# Nanobody replacements at the surface of a Micrococcales response regulator

The starting design is a 112-residue nanobody that meets its target, a response regulator transcription factor from Micrococcales, with both its CDR loops and its framework. All structures and binding effects described here come from computation, not measurement.

Target: MAAVRSHYEVLPGLTPREREILDHVVAGRTYGEIARTLVVSEKTVGSHISNMLRKTGAANRLDLFRLATRPVDGTPRPSS

Starting nanobody: EVQLVESGGGLVQAGGSLRLSCVASGIRIKDHVMAWYRQPPGNERDWVATIRGDNIDYADSVKGRFTVSRDNAKNTLYLQMNSLEPEDTATYYCWDYYAPIWGQGTLVTVSS

A model of the two together, with the target as the first chain:
């Protein structure tokens, strides 16, 4: 899917596991849903998301979602 | 238009130090989320550090050895690299999450 390629272009340098979890975040899944799908604990999912927040400077999961789903040729604006 | 220009790379002995610069134009770096990434030869780009406002986060592999700083008057982001190891050999890139845009990169080679 073209959106998967777009995520990785705007959020560079994620580990394979972080990329996998990011796909679920972009799909709008909850931590519990992600944990069940990947057969891991919610704490483990939270740790990976926390690492992605550190890398991207995103303040929270919603901010990470918005950053990951913006159009490829769009420019994010910090204020407007 | 936004441009990022990295400089300061070169050849250095293990244990040595280098300071990289990223000069930005077309944006004010204090208002953006900026990051350093590096690409070892033949590998993908790896995250090094991110600065957002006064908050700085580092990859575990560089924490304690690398320091990010910003000079808002010069619109320049710095990466001070100390205690360099051969594993730090890479092209280092400045990244602006908000543009989004990469700089052209500056090569750092750490010899043993």
């Amino acid at each position: 899917m073209a959106a998967v390629r777009s995520h990785y272009e705007v959020l560079p340098g994620l580990t394979p596991r972080e990329r996998e979890i990011l796909d679920h975040v972009v799909a709008g899944r909850t931590y519990g849903e992600i944990a069940r799908t990947l057969v891991v604990s919610e704490k483990t999912v939270g740790s990976h998301i926390s690492n992605m927040l550190r890398k991207t400077g995103a303040a929270n999961r919603l901010d990470l979602f918005r950053l990951a789903t913006r159009p490829v040729d769009g420019t994010p604006r910090p204020s407007s | 238009e936004v441009q990022l220009v990295e400089s300061g790379g070169g050849l250095v002995q293990a244990g040595g130090s280098l300071r990289l610069s990223c000069v930005a134009s077309g944006i004010r770096i204090k208002d953006h989320v900026m990051a350093w990434y590096r690409q070892p030869p033949g590998n993908e780009r790896d995250w090094v550090a991110t600065i957002r406002g006064d908050n700085i986060d580092y990859a575990d592999s560089v924490k304690g050895r690398f320091t990010v700083s910003r000079d808002n008057a010069k619109n320049t982001l710095y990466l001070q690299m100390n205690s360099l190891e051969p594993e730090d050999t890479a092209t280092y890139y400045c990244w602006d999450y908000y543009a989004p845009i990469w700089g052209q990169g500056t090569l750092v080679t750490v010899s043993s």

Numbering is sequential along each chain, not by an antibody scheme. The nanobody's Tyr37, Trp95 and Trp102 gather around target Pro12, and its Glu44 pairs with target Arg19. Trp47 and CDR2 follow the target from helical Arg54 to loop residue Gly57, while CDR3 reaches Val10, Leu11 and Arg70. Each mutant is made from and compared with the parent, the best design so far. All replacements are in the nanobody.

## CDR2 and CDR3 at the edges of the site

The first mutant combines p.Arg52Gln and p.Tyr58Phe in CDR2. Arg52 rests on target Gly57 and hydrogen-bonds to its backbone, while the backbone of Tyr58 bonds to target Arg54. This variant is predicted to bind worse. It has no reliable placement, and the shorter side chain at 52 cannot be separated from the lost hydroxyl at 58 as a cause.

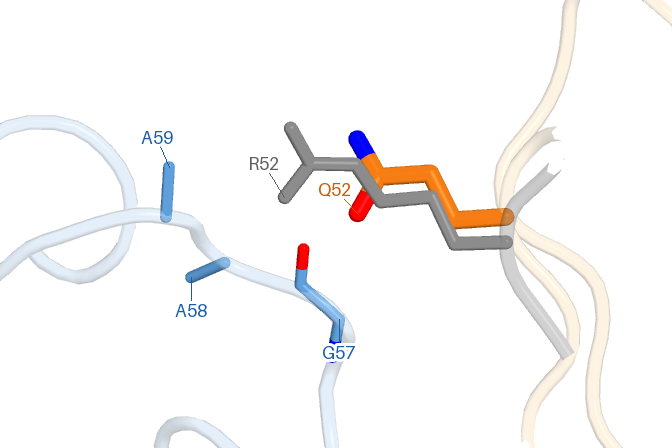
Replacement p.Arg52Gln near target Gly57, Ala58 and Ala59, with the old side chain gray, the new one orange and target residues blue. Each close-up shows one of several predicted models, with close polar atoms joined by dashes; the text counts only contacts that most of the models share.

Next, p.Asp57Ala accompanies p.Tyr98Met. Asp57 forms a salt bridge with target Arg54, and Tyr98 in CDR3 has no lasting contact. Per the model, the pair probably leaves recognition intact. Ala57 still touches Arg54, and the Met98 backbone bonds to target Arg70. The salt bridge may be dispensable, or the effects may cancel.

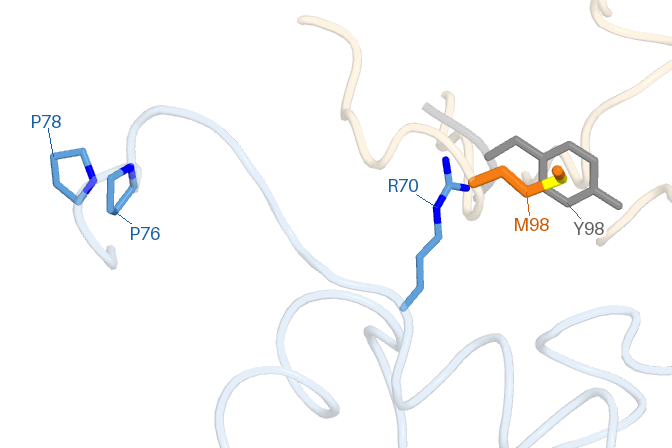
Replacement p.Tyr98Met near target Arg70, Pro76 and Pro78.

With p.Tyr98Leu, the same unengaged tyrosine changes alone. The predicted effect is weaker binding. The complex becomes uncertain, a result the parent's contacts do not explain.

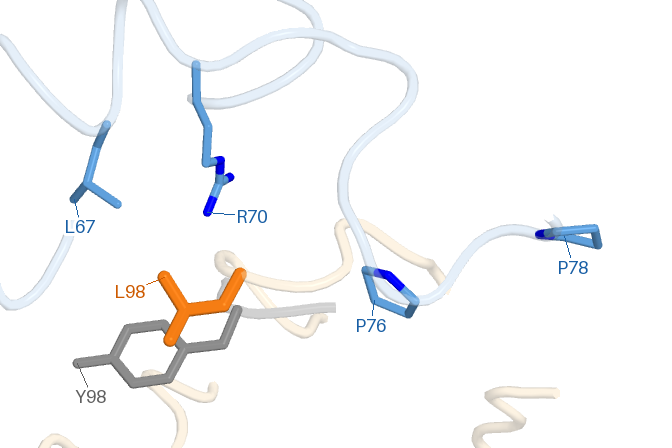
Replacement p.Tyr98Leu near target Leu67, Arg70, Pro76 and Pro78.

## CDR3 beside target Leu11, Thr56 and Arg70

Replacement p.Tyr97Phe removes a hydroxyl. Tyr97 lies against target Leu11, Lys55 and Thr56, bonds to the Lys55 backbone, and uses its own backbone to bond to Arg70. Following this change, predicted binding is greatly enhanced, and the mutant becomes the parent. Phe97 keeps all but the Lys55 contacts. Burying a hydroxyl in this partly nonpolar site may cost more than its hydrogen bond repays.

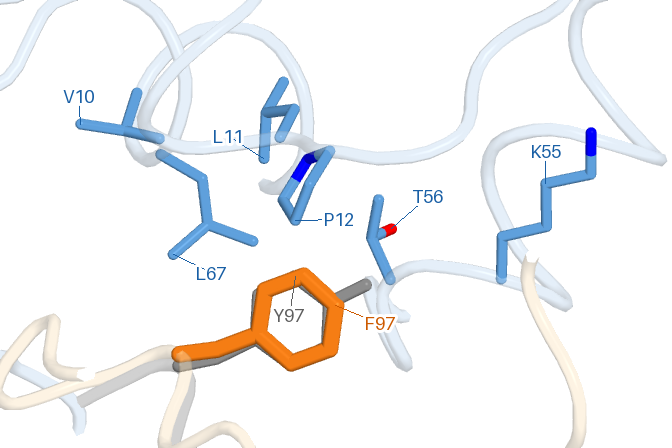
Replacement p.Tyr97Phe among target Val10, Leu11, Pro12, Lys55, Thr56 and Leu67.

In p.Phe97Ile, a branched side chain replaces the ring lying on target Leu11 and Thr56. Modelled affinity worsens sharply. Ile97 retains those contacts and the Arg70 bond, and even reaches target Leu67, so lost partners are not the explanation. A flat ring probably fits the space better.

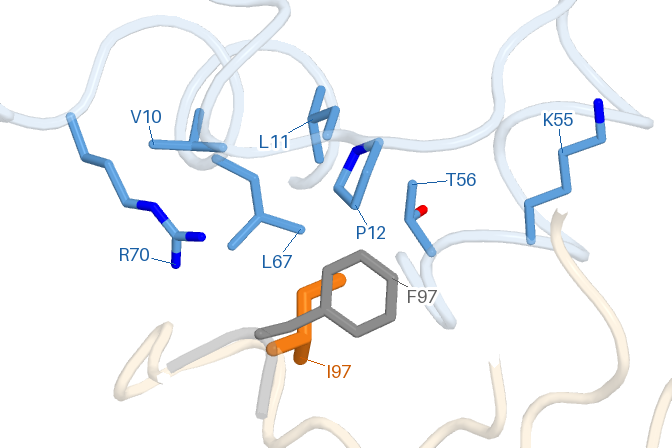
Replacement p.Phe97Ile among target Leu11, Thr56, Leu67 and Arg70.

In this parent the Tyr98 backbone bonds to target Arg70, and p.Tyr98Asn puts a small amide at that position. The variant is predicted to bind far worse. No dependable pose emerges. Asparagine could make the same backbone bond, so the larger side chain may help shape the loop.

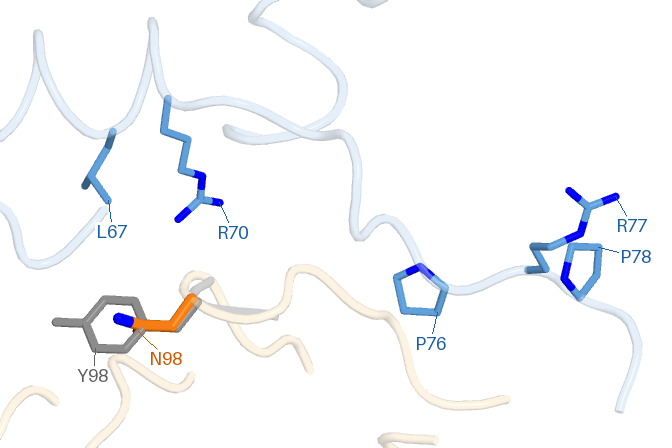
Replacement p.Tyr98Asn near target Leu67, Arg70 and Pro76.

The double mutant p.Arg52Asp with p.Phe97Gly reverses the charge beside target Gly57 and removes the ring from Leu11 and Thr56. Per the model, it probably impairs recognition severely. Its position on the target is unresolved. Glycine would leave a cavity and loosen CDR3, but either replacement could contribute.

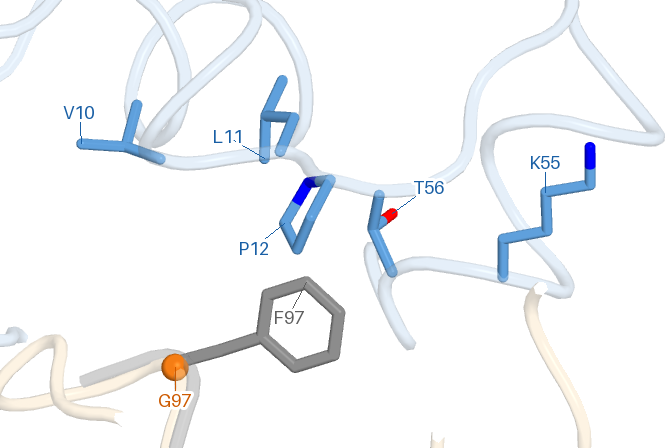
Replacement p.Phe97Gly, laid onto the parent's pose, near target Leu11, Pro12 and Thr56.

Replacement p.Phe97Leu offers target Leu11 and Thr56 another aliphatic side chain in place of the ring. The expected effect is much weaker binding. The model finds no settled arrangement. As with isoleucine, hydrophobicity without aromatic shape appears insufficient.

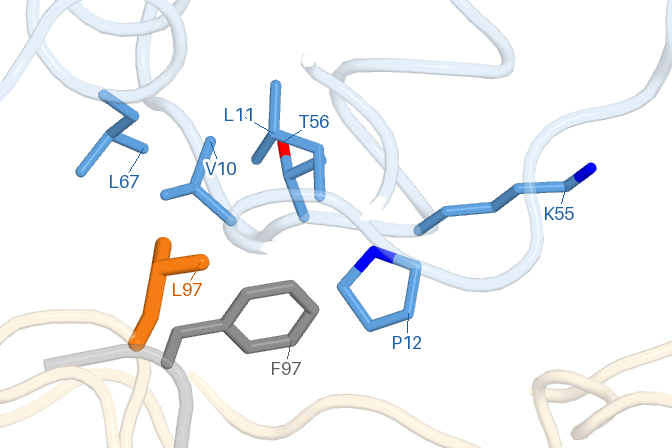
Replacement p.Phe97Leu among target Leu11, Pro12, Thr56 and Leu67.

With p.Tyr98Asp, an acid occupies the position whose backbone bonds to target Arg70. Following this replacement, computed binding is greatly reduced. Asp98 only grazes Arg70, and the backbone bond is gone. A nearby opposite charge does not ensure a salt bridge, perhaps because the short side chain leaves the loop poorly positioned.

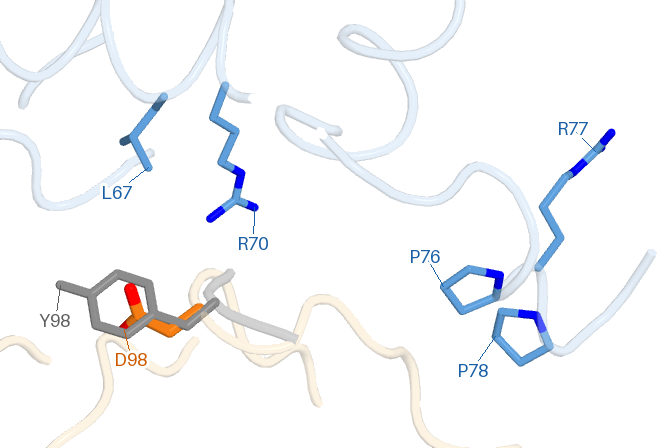
Replacement p.Tyr98Asp near target Leu67, Arg70 and Pro76.

## CDR1 beside target Thr56 and Gly57

The next mutant joins p.Val33Asn in CDR1 with p.Asn55Arg in CDR2. Val33 only brushes target Thr56 and Gly57, and Asn55 has no persistent partner. Predicted affinity improves, and both replacements pass into the new parent. Asn33 sits against Gly57 and bonds to the backbones of Thr56 and Gly57, while the nanobody's Trp47 gains a bond to the target Lys55 backbone. Arg55 stays unengaged. An amide suits exposed backbone, making Asn33 the plausible contributor, although neither replacement is tested alone.

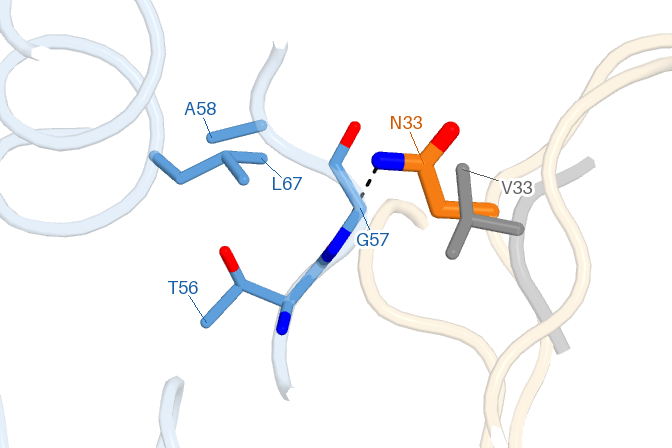
Replacement p.Val33Asn near target Thr56, Gly57, Ala58 and Leu67.

Replacement p.Asn33Asp turns the amide bonded to target Thr56 and Gly57 into a carboxylate of similar size. This variant is predicted to bind far worse. It cannot be placed with confidence. The aspartate side chain cannot donate hydrogen bonds and would probably be repelled by backbone carbonyls.

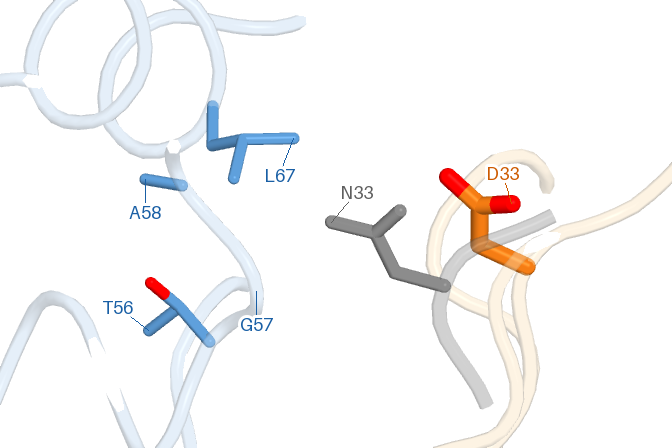
Replacement p.Asn33Asp near target Thr56, Gly57, Ala58 and Leu67.

## CDR3 and CDR2 among the target's arginines

Replacement p.Tyr98Asp recurs in the current parent, where Tyr98 leans on target Leu67 and Arg70 and keeps its backbone bond to Arg70. Per the model, it probably impairs recognition. Asp98 scarcely reaches either residue. Phe97 gains contact with target Lys55, but Pro100 loses its backbone bond to target Arg5, suggesting that the tyrosine helps position the rest of CDR3.

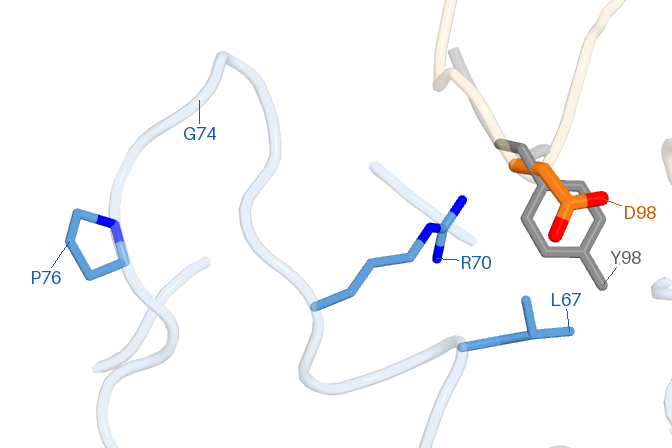
Replacement p.Tyr98Asp near target Leu67, Arg70, Gly74 and Pro76.

Farther along CDR3, p.Pro100Arg replaces a proline that touches target Arg5 and Val10 and bonds to Arg5 through its backbone. Binding is predicted to be neither stronger nor weaker, so the parent stays. Arg100 keeps that bond and the Val10 contact, and adds bonds to the backbones of target Leu67, Arg70 and Pro71. These gains may be offset by the like charge of neighboring Arg70 and the loss of the bond between Trp47 and target Lys55.

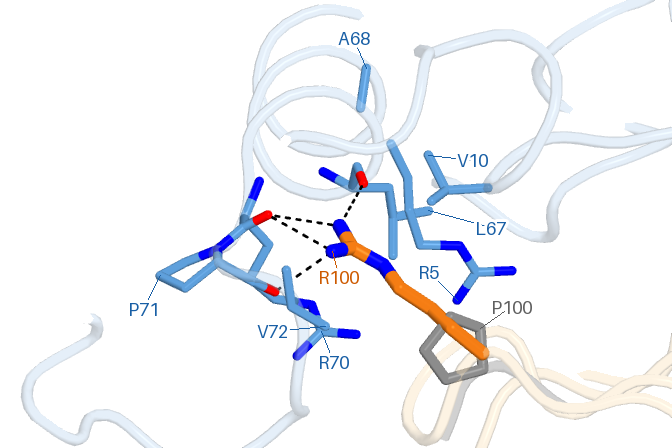
Replacement p.Pro100Arg among target Arg5, Val10, Leu67, Arg70 and Pro71.

Pairing p.Asp57Asn with p.Pro100Arg alters both the salt bridge to target Arg54 and the proline against Arg5 and Val10. Following these replacements, predicted binding is essentially unaltered. Asn57 touches Arg54 and bonds to its backbone. Arg100 makes its new backbone contacts again but loses Arg5 and remains close to the positive Arg70, probably another even trade.

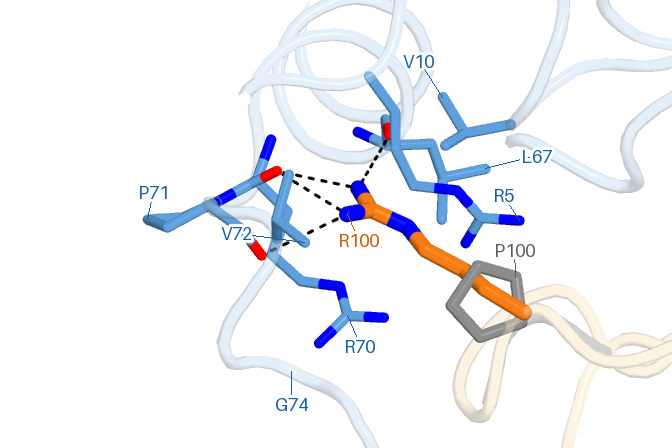
Replacement p.Pro100Arg near target Arg5, Val10, Leu67, Arg70 and Pro71.

Alone, p.Asp57Asn isolates the charge that pairs with target Arg54. Modelled affinity is maintained, and the parent keeps Asp57. Asn57 again lies against Arg54 and bonds to its backbone, so a neutral contact seems to serve about as well as the salt bridge.

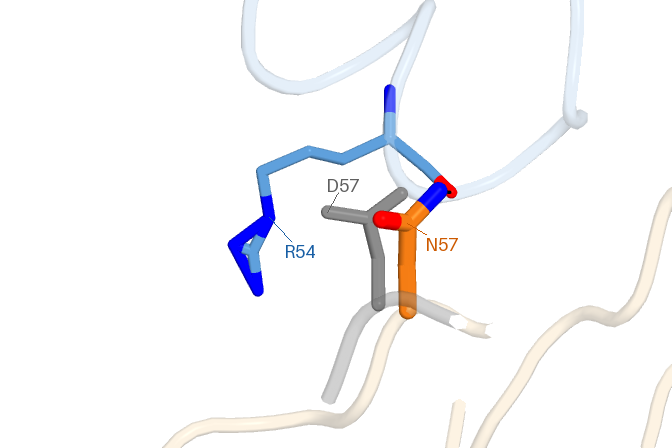
Replacement p.Asp57Asn beside target Arg54.

## The CDR loops along target Lys55 to Gly57

Another mutant carries p.His32Pro in CDR1 and p.Thr50Gln in CDR2. His32 has no stable contact, whereas Thr50 nestles against target Lys55 and bonds to its backbone. The variant is predicted to bind far worse. Its pose is indeterminate. Glutamine may be too long for that bond, or proline may distort CDR1 next to Asn33.

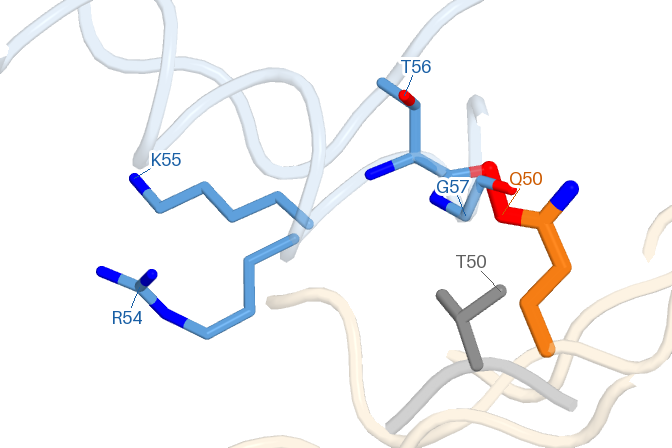
Replacement p.Thr50Gln near target Arg54, Lys55, Thr56 and Gly57.

Replacements p.Asn33His and p.Tyr98Arg change the amide on target Thr56 and Gly57 and the ring on Leu67 and Arg70. Per the model, they probably impair recognition. His33 keeps the Thr56 bond and touches Leu67 but loses Gly57. Arg98 keeps the backbone bond while bringing positive charge near Arg70. Elsewhere, nanobody Asp60 takes over the Arg54 salt bridge from Asp57 and Arg55 bonds to the target Ala58 backbone, while Arg52 loses contact with target Ala59 and Pro100 loses its Arg5 bond. Poorer fit at 33 and repulsion at 98 are both plausible causes.

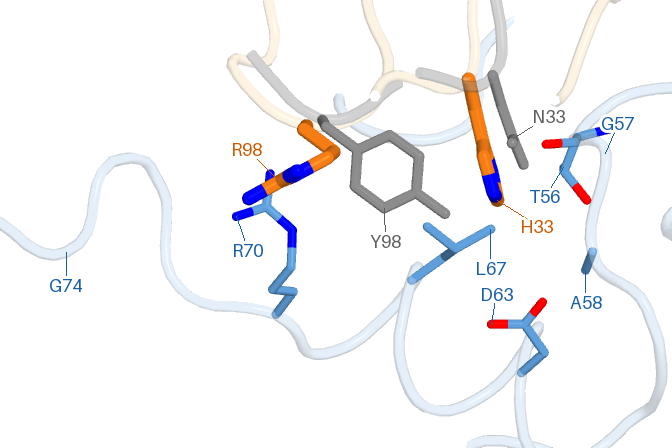
Replacements p.Asn33His and p.Tyr98Arg near target Thr56, Gly57, Leu67 and Arg70.

In the mutant with p.Thr50Met and p.Ala99Thr, the threonine bonded to the target Lys55 backbone changes along with a CDR3 alanine that has no regular contact. The computed effect is much weaker binding. No trustworthy pose results. Methionine is longer and lacks the hydroxyl, though an effect of Thr99 on the loop cannot be excluded.

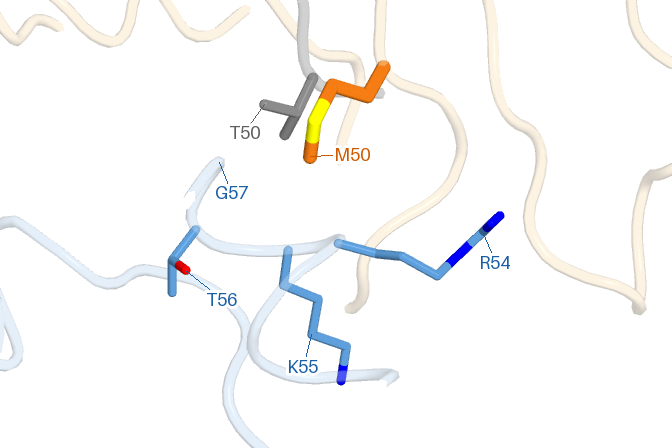
Replacement p.Thr50Met near target Arg54, Lys55, Thr56 and Gly57.

## The final design and the target's preferences

The best design carries p.Val33Asn, p.Asn55Arg and p.Tyr97Phe. It is predicted to bind far better than the starting design, with moderate confidence in the modelled interface.

Final nanobody: EVQLVESGGGLVQAGGSLRLSCVASGIRIKDHNMAWYRQPPGNERDWVATIRGDRIDYADSVKGRFTVSRDNAKNTLYLQMNSLEPEDTATYYCWDFYAPIWGQGTLVTVSS

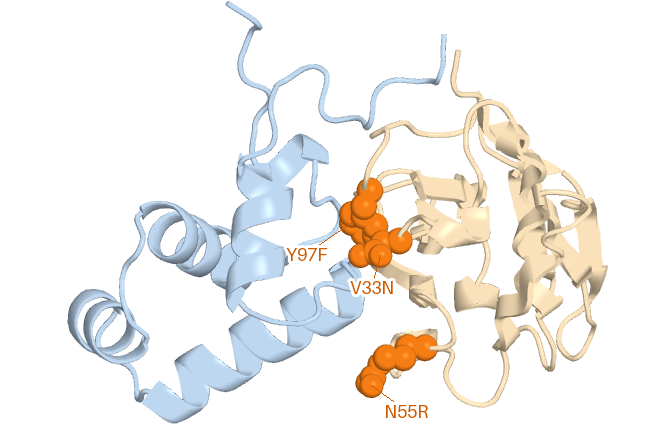
The whole final complex, with the target pale blue, the nanobody pale orange and side chains that differ from the start as orange spheres.

The predictions favor aromatic side chains on the target's nonpolar surface. The clearest preference is for nanobody Phe97 against target Leu11 and Thr56, over tyrosine and especially over isoleucine or leucine. Tyr98 suits target Leu67 and Arg70, where leucine, asparagine and aspartate fare worse, and methionine is tolerated in one early double mutant. Nanobody Tyr37, Trp95 and Trp102 surround target Pro12, and Trp47 covers Arg54 and Lys55, although none of these is varied.

Along the target backbone from Lys55 to Gly57, the predictions favor hydrogen-bond donors: a neutral amide at nanobody position 33, with Thr50 and Arg52 retained. Support for the last two comes only from double mutants. Position 57 accepts aspartate or asparagine and position 100 proline or arginine, without predicted gain. The changes to avoid are an acid at 33 or 98, loss of the ring at 97 and, less certainly, a longer side chain at 50 or a positive charge at 98.